A minibinder against an Hpt domain from Roseinatronobacter

An aspartate sat on one of the target's helices, with a glutamate and an arginine nearby and a stretch of leucines and alanines alongside. That meeting of charged and nonpolar surface was our site, on an Hpt domain-containing protein from an unclassified Roseinatronobacter. Every structure and binding effect here was computed, and none was measured.

The target sequence was: MTSEVLDHETLAALLEAGGIEIAAALAEQLTNDFTRIHDSADAQISRLDLGEKPDFKAIHMIAHEMKGLALTIGAHKLADVSLRAEVLARDKDGEALASHLPEFTALCDRVRDALEQSIESLIT

The 94-residue minibinder began as: SARRRRRRAALVAAVDYLVNVLARGAFDGDAAQWRRISRRLLRIARRSPEERRVVRELARERLRSVEAEPGLSRGDRRAIRELRRLLRDVDAMD

Structure prediction before any mutation:
Amino acid sequence: MTSEVLDHETLAALLEAGGIEIAAALAEQLTNDFTRIHDSADAQISRLDLGEKPDFKAIHMIAHEMKGLALTIGAHKLADVSLRAEVLARDKDGEALASHLPEFTALCDRVRDALEQSIESLIT
Amino acid sequence: SARRRRRRAALVAAVDYLVNVLARGAFDGDAAQWRRISRRLLRIARRSPEERRVVRELARERLRSVEAEPGLSRGDRRAIRELRRLLRDVDAMD
């Protein structure tokens, strides 16, 4: 199933490139990395919801890393949204960043669900 | 062909990702991770000369990238050491 937020064919090709014997390990590594970055982003949003100032360095690093992972797995919309978060954090535009981060994390949620569904269909 | 090109691109993406995970694990001091990822990369490199070339070139590219950073931390030096070890092991297959 090709979803609007994740290119299933790209993910399938990525997992097949490692061969059957390491495809499951690669899928697990990708899922773990996605979860780690997503949790880090959620923590930054929670800080903002509590009225704390944005940690621009942390958000920049999170956005940069998510952009790379999103491109790797075929989540092109997430890559675009991550790039915007990266630029806003680099420029220390706190107001625009705070407005953008809900869209960023909502898309992370959708990609996580699509990633899990795609991996399940490819590995199991 | 288009199918062959797509397969090669997927191989490059997979290897590039794994090389990055290796470097991150070494930077963080996570020996279990860098050793596990190194074994997976070496397995890929053993499958064919073409796959070996991909692993070699992407590991070299990452190594050059880390070496070019201003001010090398202890984590950077670990990443350099483990990337060089991977390259030595790949070269030994020839």
């Amino acid at each position: 199933m090709t979803s609007e937020v994740l290119d299933h064919e790209t993910l399938a090709a990525l997992l097949e490139a490692g061969g059957i014997e390491i495809a499951a390990a690669l899928a697990e590594q990708l899922t773990n990395d996605f979860t780690r970055i997503h949790d880090s982003a959620d923590a930054q949003i929670s800080r903002l919801d509590l009225g704390e100032k944005p940690d621009f360095k942390a958000i920049h690093m999170i956005a940069h890393e998510m952009k790379g992972l999103a491109l790797t797995i075929g989540a092109h919309k997430l890559a675009d949204v991550s790039l915007r978060a990266e630029v806003l954090a680099r420029d220390k535009d706190g107001e625009a960043l705070a407005s953008h981060l809900p869209e960023f994390t909502a898309l992370c949620d959708r990609v996580r669900d699509a990633l899990e569904q795609s991996i399940e269909s490819l590995i199991t | 062909s288009a199918r062959r090109r797509r397969r090669r691109a997927a191989l490059v993406a997979a290897v590039d990702y794994l090389v990055n995970v290796l470097a991150r694990g070494a930077f963080d001091g996570d020996a279990a991770q860098w050793r596990r990822i190194s074994r997976r990369l070496l397995r890929i490199a053993r499958r064919s000369p073409e796959e070996r070339r991909v692993v070699r070139e992407l590991a070299r590219e990452r190594l050059r990238s880390v070496e070019a950073e201003p001010g090398l931390s202890r984590g950077d030096r670990r990443a350099i050491r483990e990337l060089r070890r991977l390259l030595r092991d790949v070269d030994a297959m020839d």

The binder's first helix laid Y17 against target L26, Q29, L30 and T72, with hydrogen bonds to the aspartate, D33, and to the backbone of Q29. Binder R24 formed salt bridges with target D33 and E65. From the second helix, binder R40, R43, I44 and R47 met the region around target I22. Each variant carried one mutation and was compared with the template, the best design up to that point.

When A14V was modeled, the complex was stabilized. The first-helix alanine had only grazed target L14, A17 and L26, whereas valine packed against all three, probably by filling spare nonpolar space. Binder Y17 also gained contact with target L69, and binder R24 with target R36. This variant became the template.

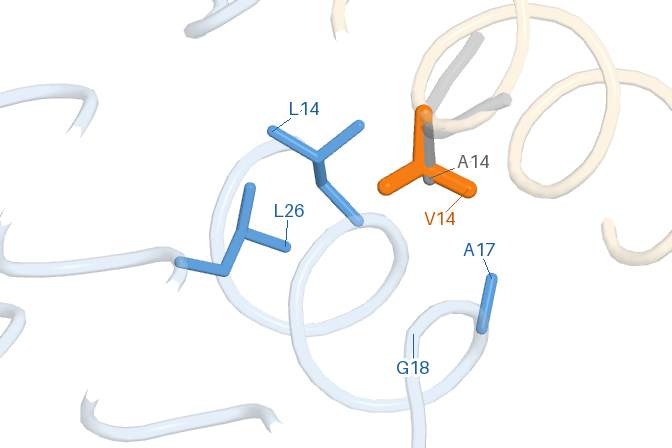
A14V beside target L14, A17, G18 and L26, with the old side chain gray, the new one orange and the target's residues blue. In every panel, a dashed line is a polar contact in that particular model; the description keeps to bonds found in a majority of the models.

In our calculations, R24K was predicted to weaken binding. Lysine kept the positive charge but lost both salt bridges, while remaining near the like-charged target R36. Binder I44 also lost its packing on target I22. Arginine's longer reach and broad guanidinium group seemed better suited to spanning two carboxylates.

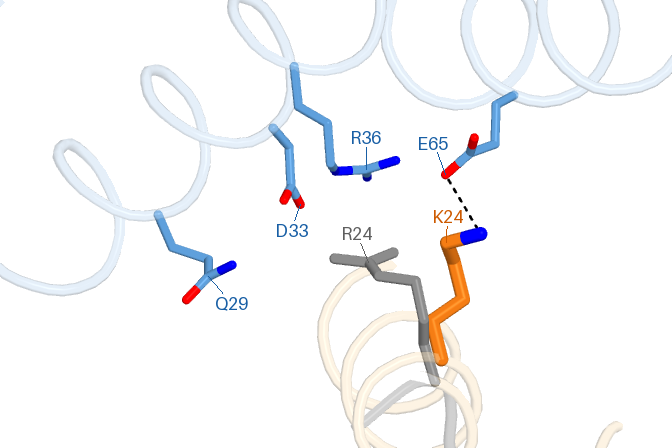
R24K with target Q29, D33, R36 and E65.

A look at V21I suggested that it would hurt binding. Both side chains rested against target Q29 from the first helix, but binder R24 lost its packing on target R36. The extra carbon bought no new partner and may have crowded its neighbors.

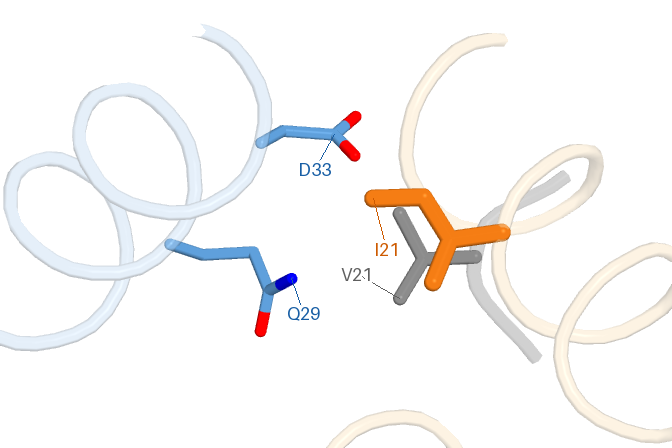
V21I with target Q29 and D33.

For V21S, the computed effect on binding was about neutral. Serine traded packing against target Q29 for a hydrogen bond to it. Binder R40 also bonded to Q29, and binder Y17 to the backbone of target L30. These polar gains perhaps just offset the lost packing, and the template kept valine.

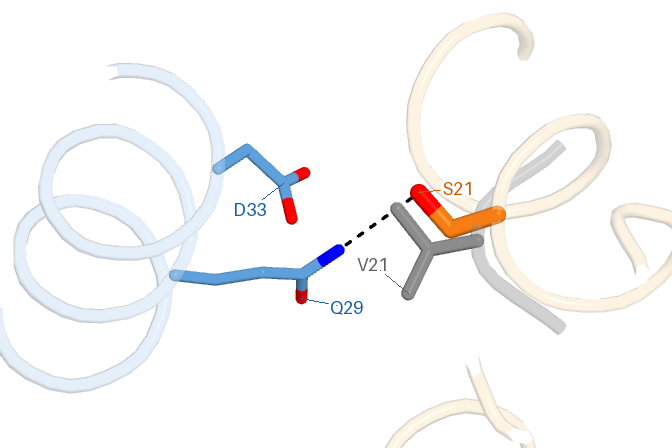
V21S with target Q29 and D33.

Y17F came out as strongly reducing predicted affinity. With only the hydroxyl removed, the binder had no reliable placement on the target. That suggested the tyrosine's hydrogen bonds to target D33 and the Q29 backbone were central to positioning it.

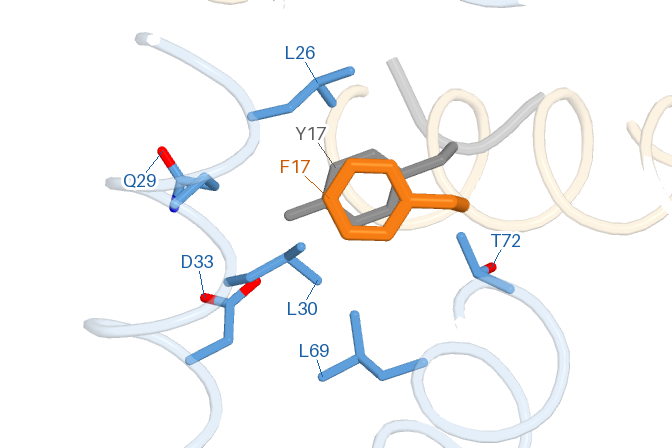
Y17F with target L26, Q29, L30, D33, L69 and T72.

Modeling Y17I greatly destabilized the complex. Again, no trustworthy arrangement emerged. Isoleucine offered neither the hydroxyl nor the flat ring that had lain across the target's leucines, so nonpolar character alone was apparently insufficient.

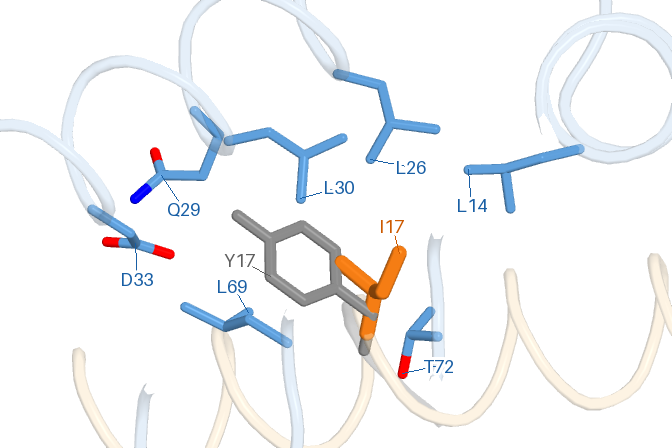
Y17I with target L14, L26, Q29, L30, D33, L69 and T72.

R24H was predicted to weaken binding sharply. Histidine, shorter and mostly uncharged, made neither salt bridge and only brushed target E65. Binder Y17 shifted its contacts toward target L30 and D33 and away from L69 and T72, while binder V14 lost target A17. As with lysine, losing the paired salt bridges was the likely cause.

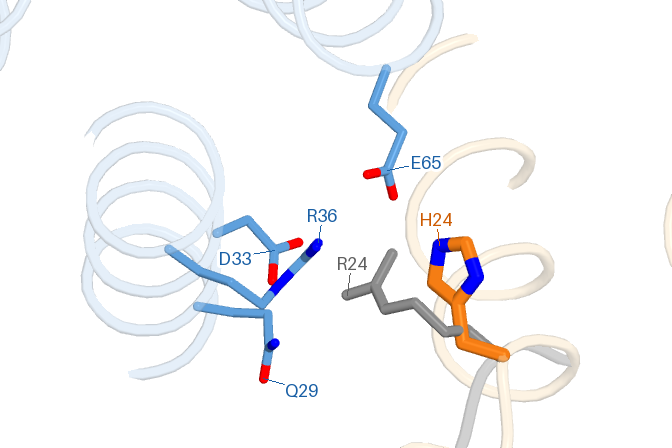
R24H with target Q29, D33, R36 and E65.

In the model, I44W seemed to hurt binding badly. The second-helix isoleucine had packed against I22 in a target loop, and with tryptophan the complex could not be placed with confidence. The large indole was plausibly too much for that space.

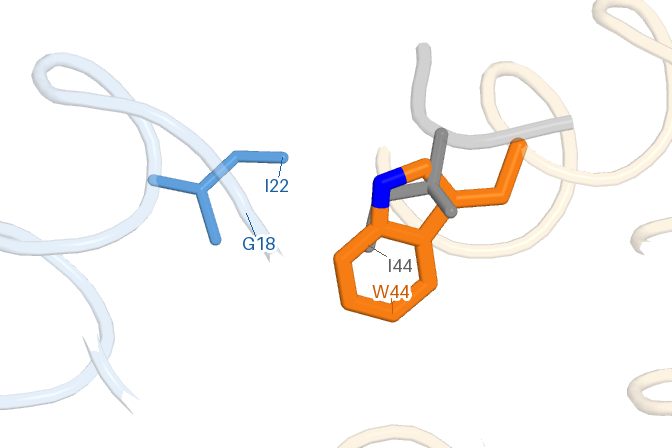
I44W with target G18 and I22.

The computed effect of L11D was highly unfavorable for binding. This first-helix leucine had scarcely reached target A17, yet aspartate left no dependable binding arrangement. So faint a contact did not explain the result, though leucine may have supported the binder's own fold.

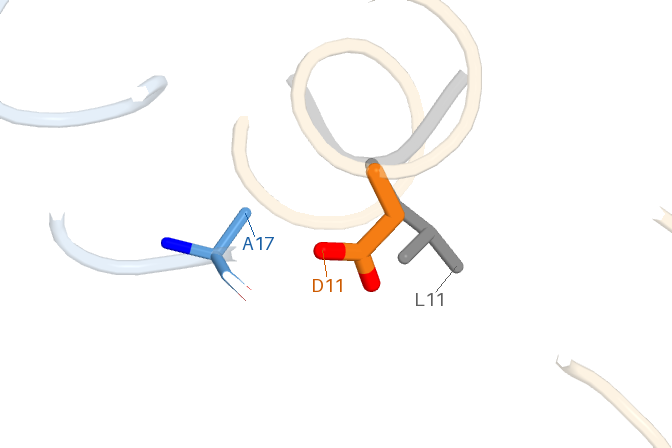
L11D with target A17.

R43K left predicted affinity about where it was. Arginine had leaned on target E21 without a salt bridge, and lysine only skimmed E21 and I22. Binder Y17 and R24 lost their contacts with target L69 and R36, respectively, at little apparent cost. The template stayed as it was.

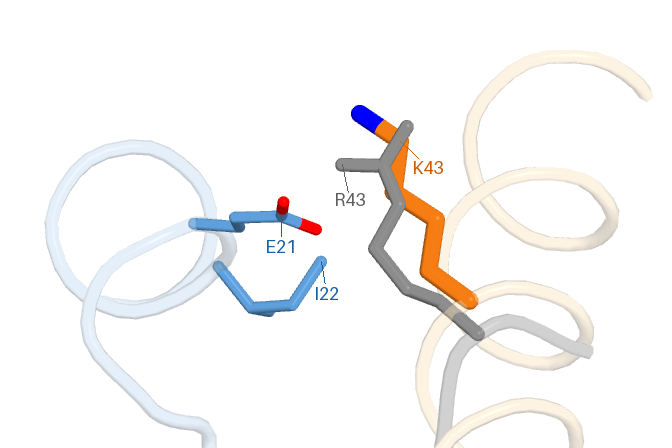
R43K with target E21 and I22.

When L58I was modeled, the complex was essentially unaffected. Neither residue made lasting contact with the target from the binder's third helix, though binder Y17 again let go of target L69. This conservative mutation was not kept.

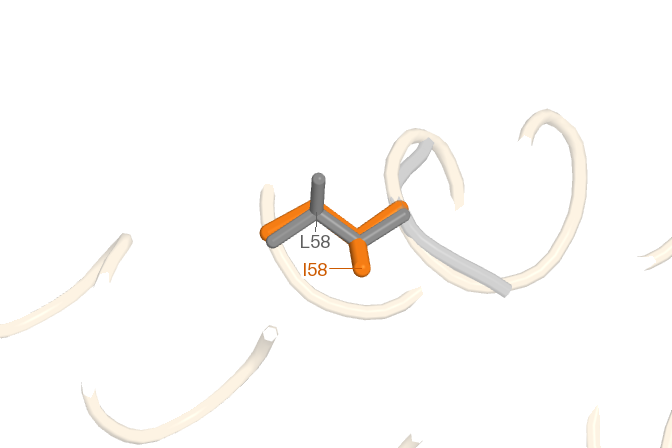
L58I, with no target residue near enough to draw.

Our calculations predicted much weaker binding for R47E. Arginine had reached from the second helix to hydrogen-bond with the backbone of target A17 and G18, where a helix gave way to a loop. Glutamate yielded no credible complex, presumably because a carboxylate cannot donate hydrogen bonds to backbone carbonyls and would repel them.

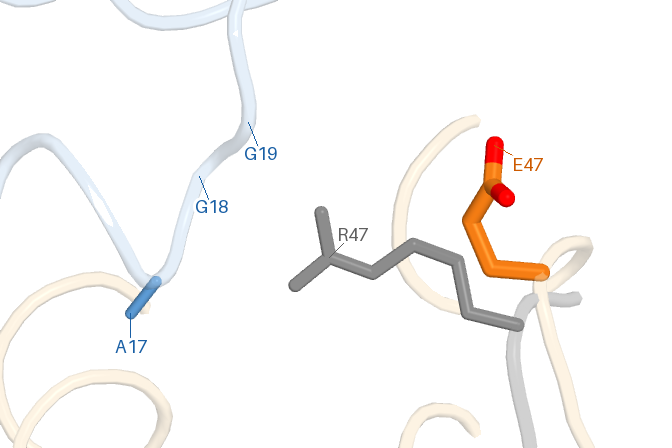
R47E with target A17, G18 and G19.

L11S looked very damaging to predicted binding. Serine grazed target A17 just as leucine had, and the only loss, binder Y17 against target L69, had been tolerated in other variants. The contacts again gave little explanation, but both polar replacements pointed to a need for nonpolar bulk here.

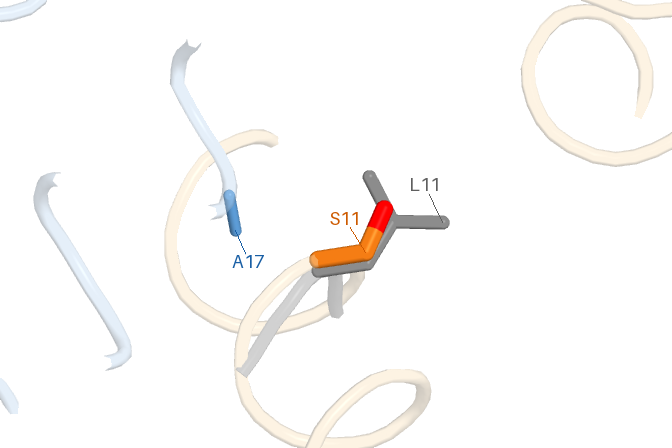
L11S with target A17.

For R40M, the computed effect was favorable for binding. Arginine had packed against target I22 and A25 with no charged partner, and methionine kept both contacts and added L26. Binder L18, I37 and R43 gained packing on target L26, Q29 and I22, respectively, while binder V14 lost target A17 and binder Y17 lost target L69. A flexible, uncharged chain probably suited this greasy patch better. The variant became the template.

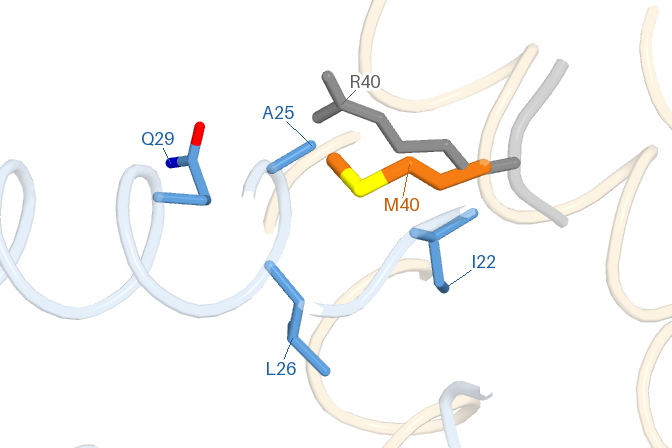
R40M with target I22, A25, L26 and Q29.

R43A came out as roughly neutral for predicted affinity. In this template the arginine lay against target I22, whereas alanine hardly reached E21 or I22. Together with the lysine result, this implied that the side chain contributed little. The template retained arginine.

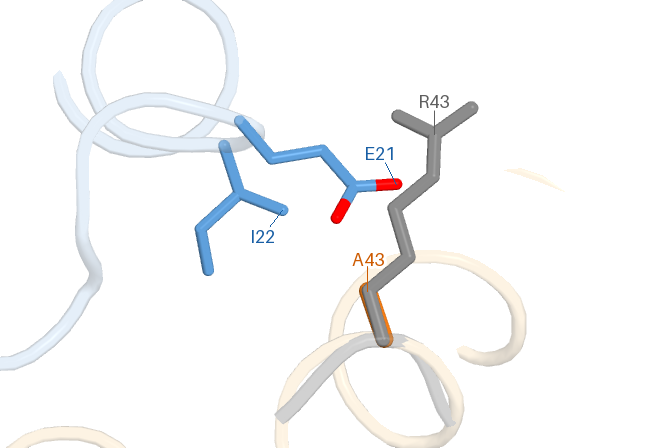
R43A with target E21 and I22.

When G25A was modeled, the complex was stabilized. Neither glycine nor alanine at this first-helix position held any steady contact with the target, so the interface did not account for the gain. Alanine favors helices more than glycine does and may have steadied the segment carrying binder R24. This variant became the template.

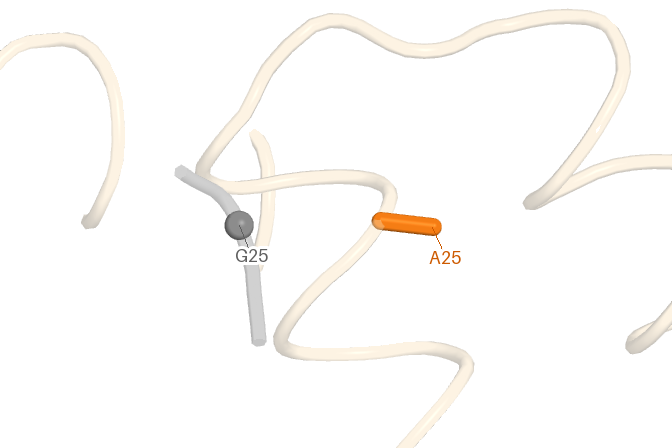
G25A, with the old binder overlaid on the new pose and no target residue near enough to draw.

Y17K was predicted to weaken binding severely. Lysine formed a salt bridge with target D33 and packed against it and L30, but gave up L26, Q29 and T72. Binder R24 lost its own bridge to D33 and its packing on target R36, and binder L18 lost target L26. Lysine seemed to compete for the aspartate while replacing little of the ring's packing.

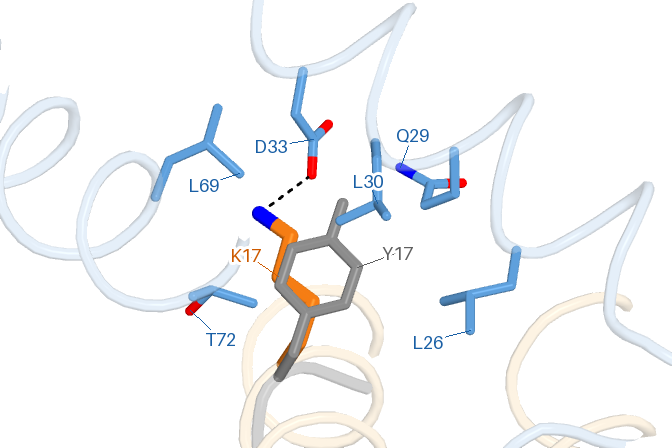
Y17K with target L26, Q29, L30, D33, L69 and T72.

The best design overall carried A14V, R40M and G25A. Its predicted binding was far better than that of the starting design, and its interface was modeled with confidence.

Its sequence was: SARRRRRRAALVAVVDYLVNVLARAAFDGDAAQWRRISRMLLRIARRSPEERRVVRELARERLRSVEAEPGLSRGDRRAIRELRRLLRDVDAMD

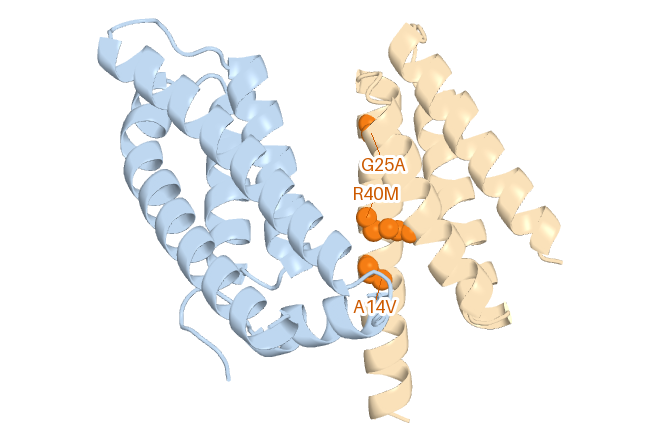
The whole final complex, with the target pale blue, the binder pale orange and the side chains that differ from the start as orange spheres.

So what did this target want? The predictions favored three polar anchors on the binder: tyrosine at 17, with its ring on the target's leucines and its hydroxyl available to D33; arginine at 24, spanning target D33 and E65; and arginine at 47, bonding to the backbone of target A17 and G18. Around them, they favored moderate nonpolar side chains, with valine at 14, methionine at 40 and isoleucine at 44 covering target L14, A17, I22, A25 and L26. Leucine at 11 and alanine at 25 were preferred despite little or no target contact, while binder position 43 was permissive and 21 accepted valine or serine. The models argued against replacing the anchors, even with close relatives at 17 and 24, against extra bulk at 21 or 44, and against polar residues at 11.